# Mutating an antibody against a bacterial anti-sigma factor antagonist

The target is a bacterial anti-sigma factor antagonist: MALTVNIENKGKEAFITLAGQLDSAAAPSFRDAVDQVFAQPEKPEKLIIIMNDLEYMASAGLRCLVFAKQKAGATVPIVLSGVTEEVYETIEMTGFHHSVEIVENYASNA

The starting binder is an antibody Fv, numbered sequentially along each chain: VH: QVQLVQSGAEVKKPGSSVKVSCKASGYTFTNARAHWVRQAPGQGLEWMGWIQPRSGETQYNEKFKGRVTITADKSTSTAYMELSSLRSEDTAVYYCARFFRQVGYWGQGTTVTVSS VL: DIQMTQSPSSLSASVGDRVTITCKASQNIIFRLAWYQQKPGKAPKSLISSATNLQSGVPSRFSGSGSGTDFTLTISSLQPEDFATYFCQQSFSGLYTFGQGTKVEIK

Folding the sequences together gives this model.
Amino acid sequence: MALTVNIENKGKEAFITLAGQLDSAAAPSFRDAVDQVFAQPEKPEKLIIIMNDLEYMASAGLRCLVFAKQKAGATVPIVLSGVTEEVYETIEMTGFHHSVEIVENYASNA
Amino acid sequence: QVQLVQSGAEVKKPGSSVKVSCKASGYTFTNARAHWVRQAPGQGLEWMGWIQPRSGETQYNEKFKGRVTITADKSTSTAYMELSSLRSEDTAVYYCARFFRQVGYWGQGTTVTVSS
Amino acid sequence: DIQMTQSPSSLSASVGDRVTITCKASQNIIFRLAWYQQKPGKAPKSLISSATNLQSGVPSRFSGSGSGTDFTLTISSLQPEDFATYFCQQSFSGLYTFGQGTKVEIK
Repeated sequence: MALTVNIENKGKEAFITLAGQLDSAAAPSFRDAVDQVFAQPEKPEKLIIIMNDLEYMASAGLRCLVFAKQKAGATVPIVLSGVTEEVYETIEMTGFHHSVEIVENYASNA
Repeated sequence: QVQLVQSGAEVKKPGSSVKVSCKASGYTFTNARAHWVRQAPGQGLEWMGWIQPRSGETQYNEKFKGRVTITADKSTSTAYMELSSLRSEDTAVYYCARFFRQVGYWGQGTTVTVSS
Repeated sequence: DIQMTQSPSSLSASVGDRVTITCKASQNIIFRLAWYQQKPGKAPKSLISSATNLQSGVPSRFSGSGSGTDFTLTISSLQPEDFATYFCQQSFSGLYTFGQGTKVEIK
């Protein structure tokens, strides 16, 4: 129910795992995770957001994804892995799905 | 990859019920709605409804409300569609489907024949 | 409910012809429109998603256009394997509706 956010580095790839509901109250937790990833001494080569257990995402959560893309710039691709149909519909309505790679199961290249 | 394998063909009498199964593999079953679509001989595709396996939430085409029940078993990654009070016009091929990024992944279809 | 009206219901064409099939939604569905091809005895096959996105493995002679309420599937040069029935499908607001289909037959 409540959002959980976990960060893990696997080699040069950064992983953020989201589970639960990403509503307006929970959005700062996700934004803080993005800030933490990009505050590391070196930027990751890729940011992977694991969304298998993300049940819901409000517009505030989508703004956090846009924020993540802004921080990543052109040099750090963002992959969304395990996106539910409902969350994908939210992303698609704004066209943001063109800005990221979306896969069913991400396999690390470690 | 993504596979939806449906139960076999059925012959039913008017007034009875049919329950068709659809076993999913190659994706996280709880991440996508399981849909049921039917096609009568020589006719178009008719959406019947969906279930979200994680929540159990359902949505039905109004035409079938009261006669259709869609269920899911998360432990076996299997969706079910039960249609009751069968009539001859329910004779059709019944498909389960998964839609992801508006791309349809379809089962092989289950022929249900309703005859006296 | 959102109604999808496909035109024409059937057409006859020759190999090499340009074929255009239209689909009209009863209300704005933005770009939540997909196109499917179905051959006899087979499940439908995805051609186009999000009104314009060609699916992997689908020949480039297929294209989709439109947004809002008016959508078009075009086959630029019809091939023998393209004789089939084509369906549009909307998925706006969690409701799903198919057009009635367009049968493309050999002339």

The target site centers on a helix bearing E85, E86, Y88, E89 and E92, flanked by loop residues such as N52, E55, T84 and E104 and by strand residue I102. Every structure and effect described here is computed, not measured.

## The helix glutamates and Y88

Heavy-chain R33 forms salt bridges with target E85, E86 and E89, and light-chain F31 rests against target E92. Is predicted binding preserved, improved or reduced after heavy-chain R33->H and light-chain F31->M?

Reduced. The model cannot place the antibody reliably. Histidine is shorter than arginine and mostly neutral, so lost charge pairing is a plausible cause, though the methionine may contribute.

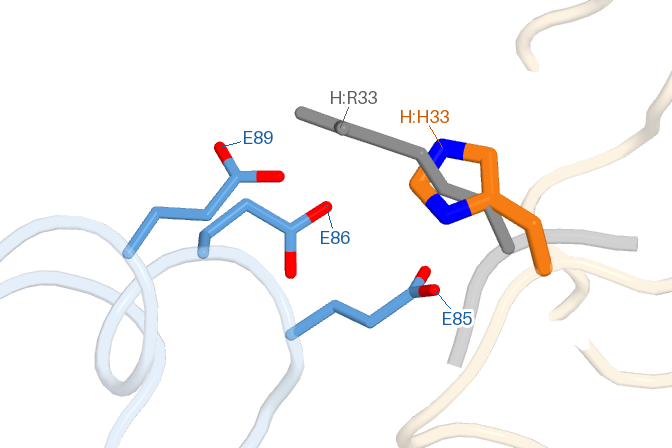
Heavy-chain R33->H beside target E85, E86 and E89, with the old side chain gray, the new one orange and target residues blue. Each close-up shows one of several predicted models, with close polar atoms joined by dashes; the discussion ignores those that don't recur across predictions.

Heavy-chain R101 lies against target Y88 and I102, hydrogen-bonding to the latter's backbone, while light-chain R32 pairs with target E89 and E92. Do heavy-chain R101->Y and light-chain R32->I reduce predicted affinity?

No, they leave it about as is, and neither is kept. The tyrosine retains the packing and bonds to the target's V83 backbone, while the isoleucine only grazes target M93. A gain at one position could be masking a loss at the other.

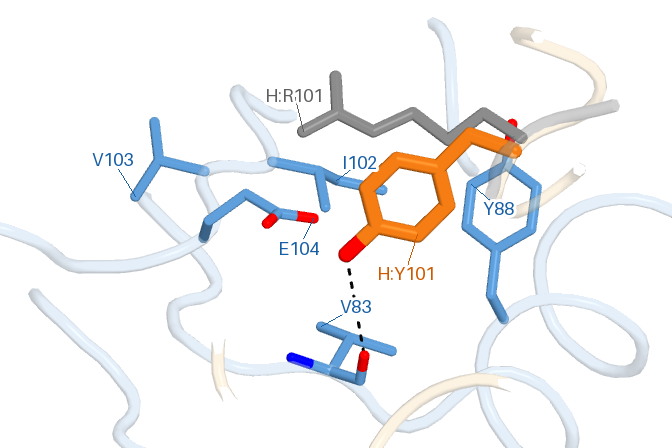
Heavy-chain R101->Y among target V83, Y88 and I102.

## The first heavy-chain loop and its neighbors

Heavy-chain N31 packs against target T84 and hydrogen-bonds to the backbone at G82 and E85. Heavy-chain G26 brushes target E104, and light-chain F92 has no lasting contact. Do heavy-chain G26->V and N31->D, with light-chain F92->E, cost any predicted binding?

Yes, a great deal, and no dependable pose emerges. Two added negative charges may be repelled by this acidic site, and valine may strain a loop that glycine leaves flexible.

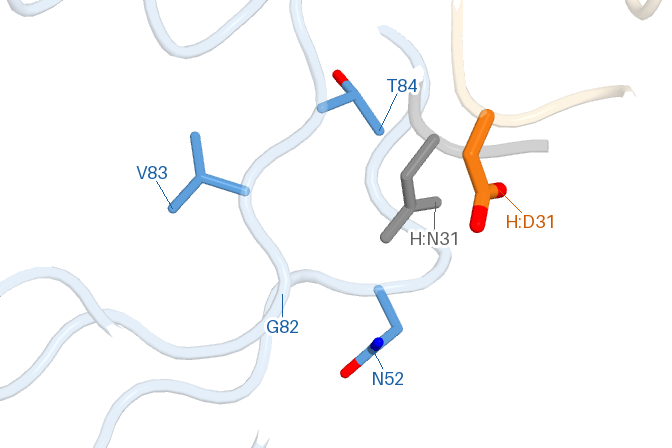
Heavy-chain N31->D near target N52, G82 and T84.

Heavy-chain N31 and R101 hold their contacts near target T84 and Y88, and light-chain I30 skims target M93. With heavy-chain N31->D and R101->K plus light-chain I30->R, is the variant predicted to bind less well than the working design?

Yes, less well, with an uncertain pose. Unlike asparagine, aspartate cannot donate a side-chain hydrogen bond to the target's G82 carbonyl. That could matter, but it never appears alone.

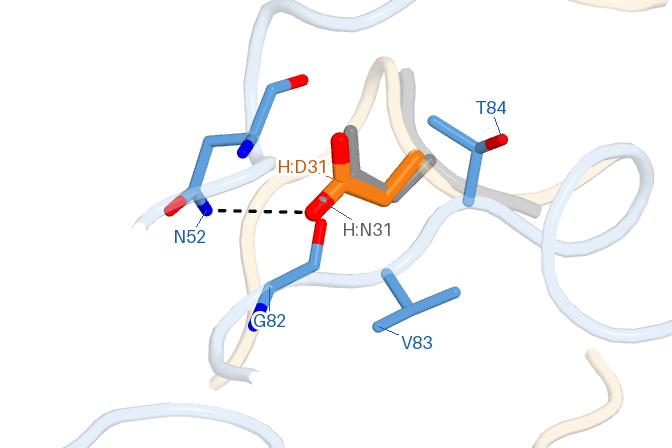
Heavy-chain N31->D alongside target G82, V83 and T84.

Heavy-chain N31 sits against the target's G82 to T84 loop, and light-chain R32 bridges target E89 and E92. Do heavy-chain N31->R and light-chain R32->Y leave predicted binding intact?

No, they impair it severely, leaving no trustworthy pose. Tyrosine cannot form the light-chain salt bridges, but neither could the isoleucine tolerated earlier. The long arginine may therefore fit poorly against the loop.

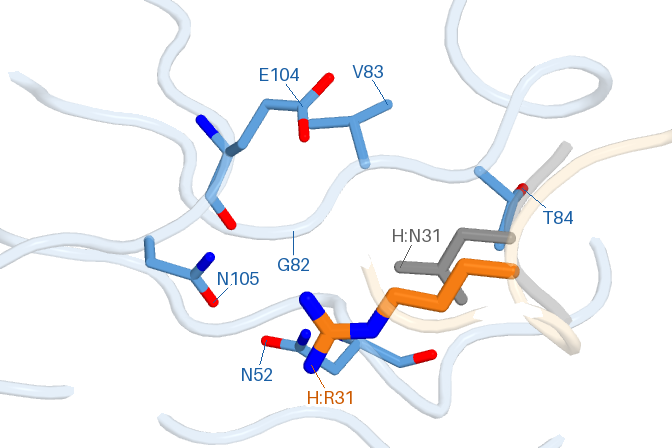
Heavy-chain N31->R, overlaid on the earlier design's pose, near target G82, T84 and E104.

Heavy-chain Y27 lightly touches target E104, and heavy-chain R33 engages target E85, E86 and E89. Where do Y27->K and R33->H land relative to the working design in predicted binding?

Far below it, without a settled pose. A lysine elsewhere does not make up for the arginine, which suggests that the placement of charge matters. Losing Y27 may also disturb the loop.

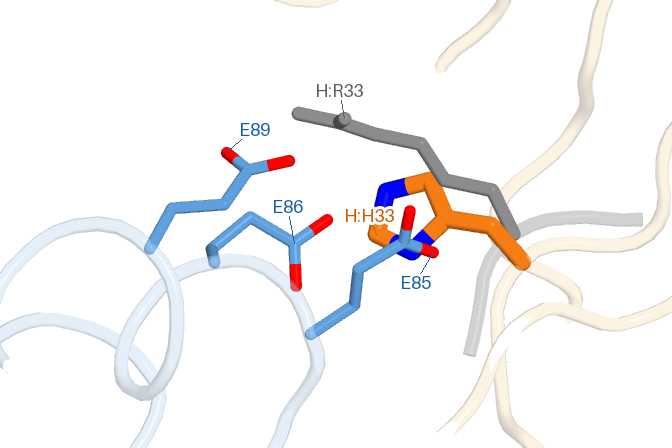
Heavy-chain R33->H, overlaid on the earlier design's pose, with target E85, E86 and E89.

Heavy-chain N31 contacts target G82 and T84, and heavy-chain R101 contacts target Y88 and I102. Is predicted binding preserved, improved or reduced following N31->Y and R101->H?

Reduced, and the placement is unreliable. Tyrosine may be too bulky at 31, or histidine may cover the target's Y88 poorly. This round cannot separate the two.

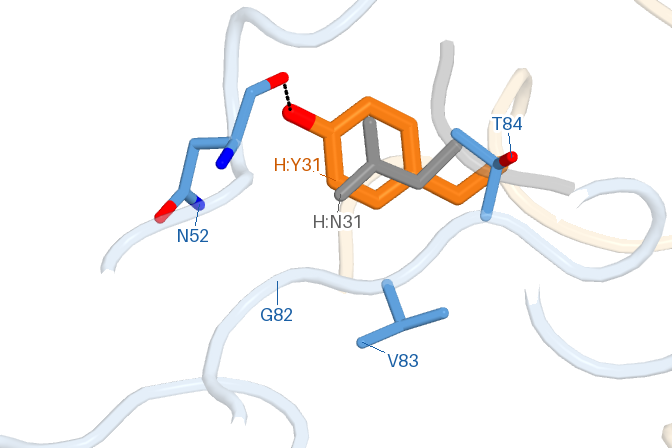
Heavy-chain N31->Y next to target N52, G82 and T84.

Heavy-chain R33 pairs with the target's helix glutamates, while light-chain I30 just reaches target M93. Do heavy-chain R33->Y and light-chain I30->F lower predicted affinity?

Yes, they lower it, and no clear pose forms. Tyrosine can hydrogen-bond but brings no positive charge to the acidic cluster, a likely drawback whatever the phenylalanine does.

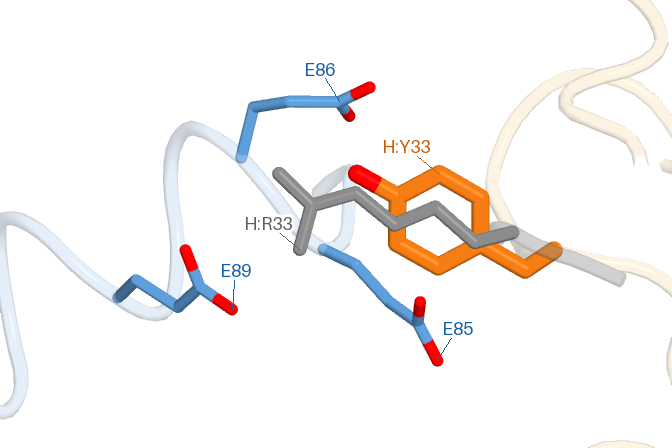
Heavy-chain R33->Y facing target E85, E86 and E89.

Heavy-chain N31 bonds to the target's G82 backbone, and heavy-chain R101 to its I102 backbone. Do N31->H and R101->Y cost anything in predicted binding?

No, they gain binding, and both enter the working design. H31 now bonds to the target's N52 backbone, packs against N52 and T84, and keeps the backbone link to E85. Y101 lies against target Y88 and I102.

Heavy-chain Q52 gains a hydrogen bond to target E86, while heavy-chain R33 loses its bridge there and the light chain loses contacts with target E85 and E89. A compact ring that can donate a hydrogen bond seems to suit position 31, although the credit belongs to the pair.

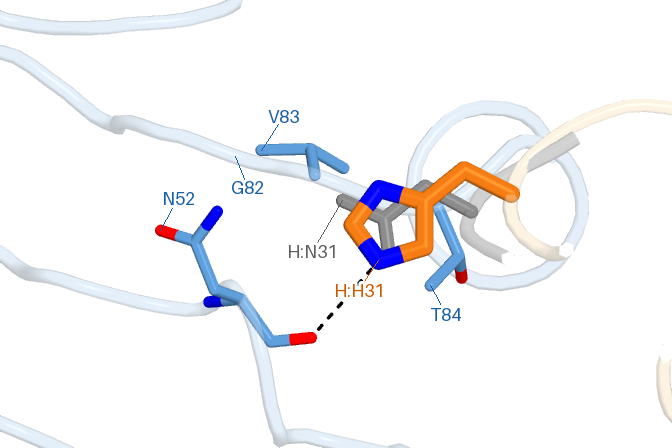
Heavy-chain N31->H with target N52, G82 and T84.

## The helix face and the second and third heavy-chain loops

Heavy-chain R33 now bridges target E85 and E89, and heavy-chain Y101 covers target Y88 and I102. Is the R33->S, Y101->F variant predicted to bind less well than the working design?

Yes, far less well. Serine still hydrogen-bonds to target E85, but the salt bridges disappear, as does heavy-chain Q52's bond to target E86. Since phenylalanine keeps the tyrosine's packing, the missing charge is the likelier cause.

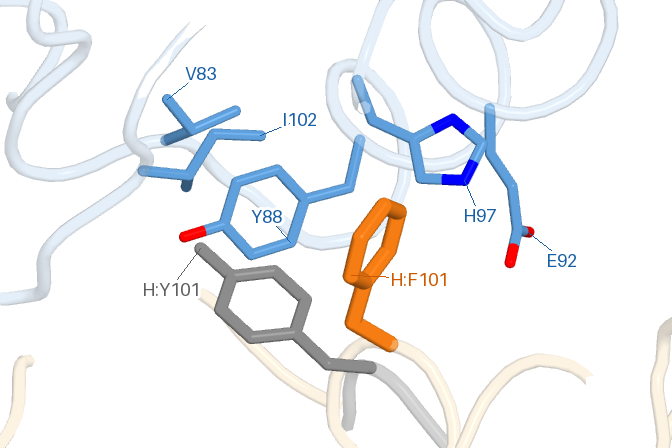
Heavy-chain Y101->F among target Y88, E92 and I102.

Heavy-chain Q52 bonds to target E86, heavy-chain Y101 meets target Y88 and I102, and light-chain F31 touches target E92 and H97. Do heavy-chain Q52->F and Y101->L, with light-chain F31->K, leave predicted binding intact?

Yes, and they improve it, so all three carry forward. F52 packs against target E86, L101 keeps contact with target Y88, and K31 finds no stable partner. Heavy-chain R54 gains a bond to the target's E55 backbone, while heavy-chain E57 comes unfavorably close to target E86. These contacts do not readily explain the gain, though the lysine may help through longer-range attraction.

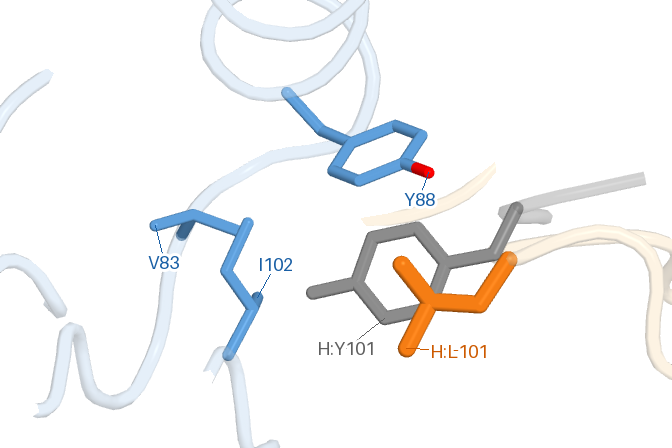
Heavy-chain Y101->L beside target V83, Y88 and I102.

In the heavy chain, Y27 grazes target E104, R33 bridges target E85 and E89, and Q102 hydrogen-bonds to target E92. Where do Y27->H, R33->Y and Q102->I land against the working design in predicted binding?

Far below it, with no credible pose. The last two mutations remove polar partners for the helix glutamates, which may leave those charges poorly satisfied.

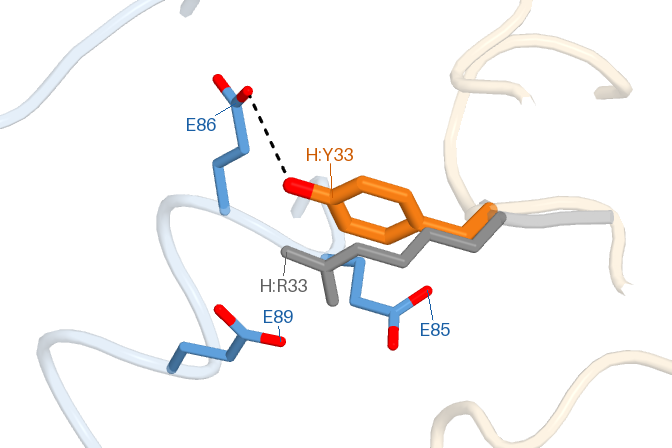
Heavy-chain R33->Y near target E85, E86 and E89.

Heavy-chain L101 leans on target Y88, and heavy-chain Q102 reaches target E92. Is predicted binding preserved, improved or reduced after L101->I and Q102->S?

Reduced. Isoleucine only brushes target Y88 and I102, and serine makes no lasting contact. Light-chain S50 picks up a bond to target E92, but heavy-chain R54 loses its bond to the target's E55 backbone. Isoleucine's earlier branching and serine's shortness probably leave both with too little reach.

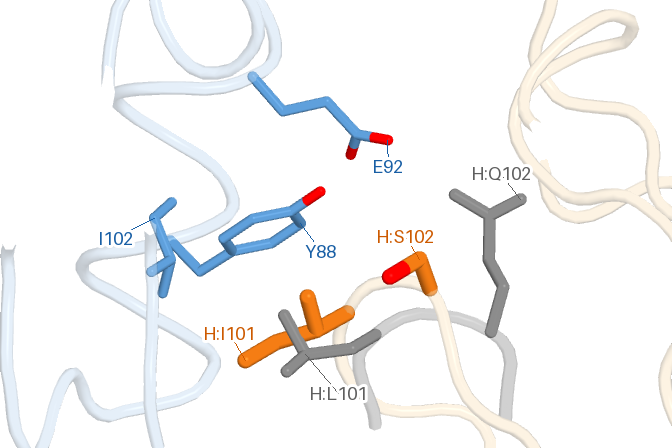
Heavy-chain L101->I and Q102->S with target Y88, E92 and I102.

In the heavy chain, R33 pairs with target E85 and E89, F52 packs against target E86, and R54 contacts target E55 and bridges E86. Do R33->E, F52->Y and R54->E reduce predicted affinity?

Yes, sharply. The antibody shifts to a different pose, where E33 and Y52 merely skim target R31 and E54 has no steady partner. Reversing both charges probably drives it off the acidic helix.

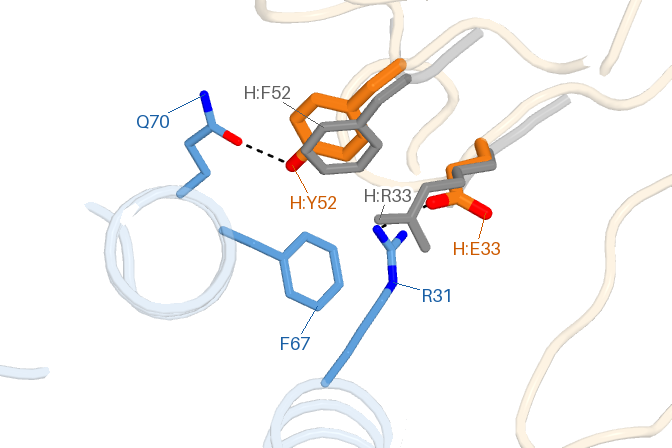
Heavy-chain R33->E and F52->Y near target R31, F67 and Q70, with the old binder overlaid on the new pose.

Heavy-chain R54 bonds to the target's E55 backbone and bridges its E86, while heavy-chain V103 has no regular target contact. Do R54->K and V103->T cost any predicted binding?

No, they gain binding, and both are kept. K54 only lightly touches target L54, E55 and T84, and T103 stays clear of the target. Heavy-chain L101 gains packing against target E104, and heavy-chain Q102 loses its bond to target E92. The contacts offer no clear reason, though a small change in loop shape is possible.

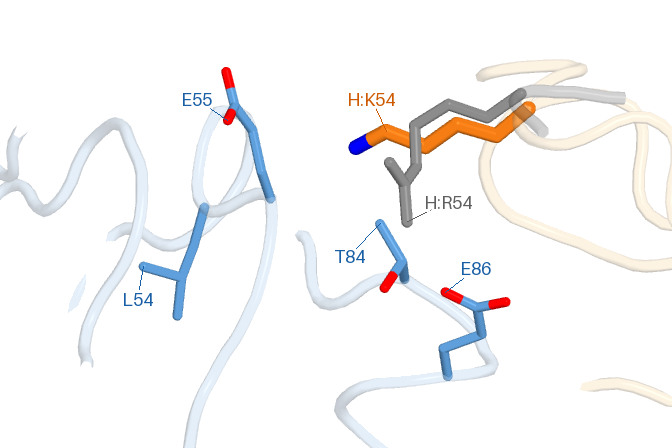
Heavy-chain R54->K near target L54, E55, T84 and E86.

## The whole interface

The best design overall carries heavy-chain N31->H, Q52->F, R54->K, R101->L and V103->T, plus light-chain F31->K. It is predicted to bind far better than the start, with a confidently modelled interface.

Its sequence is: VH: QVQLVQSGAEVKKPGSSVKVSCKASGYTFTHARAHWVRQAPGQGLEWMGWIFPKSGETQYNEKFKGRVTITADKSTSTAYMELSSLRSEDTAVYYCARFFLQTGYWGQGTTVTVSS VL: DIQMTQSPSSLSASVGDRVTITCKASQNIIKRLAWYQQKPGKAPKSLISSATNLQSGVPSRFSGSGSGTDFTLTISSLQPEDFATYFCQQSFSGLYTFGQGTKVEIK

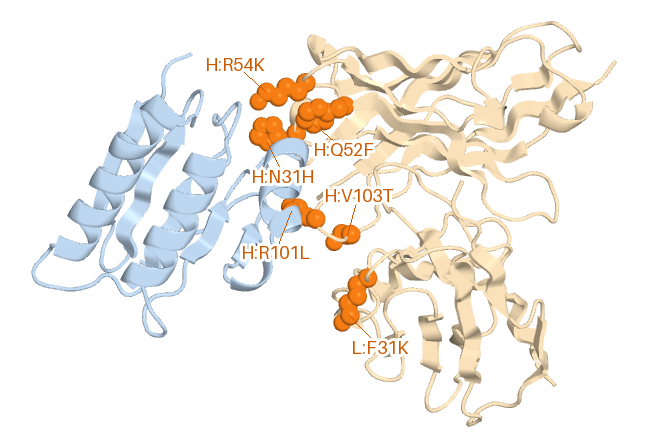
The final complex, with the target pale blue, the binder pale orange and side chains that differ from the start as orange spheres.

The predictions favor well-placed positive charge, above all heavy-chain R33 against target E85 and E89. Every variant replacing it fares worse, although each carries other mutations too. Heavy-chain R98 pairs with target E104, and the apparently more replaceable light-chain R32 with target E92.

Around these charges, they favor a compact hydrogen-bond donor such as heavy-chain H31 by target N52 and T84, and nonpolar packing from heavy-chain F52 on target E86 and heavy-chain F100 across target V83 to Y88. Heavy-chain L101 covers target Y88, to which the long, polar heavy-chain Q102 now hydrogen-bonds.

They argue against added acidic residues near the site, arginine or tyrosine at heavy-chain 31, and less reach at heavy-chain 101 and 102.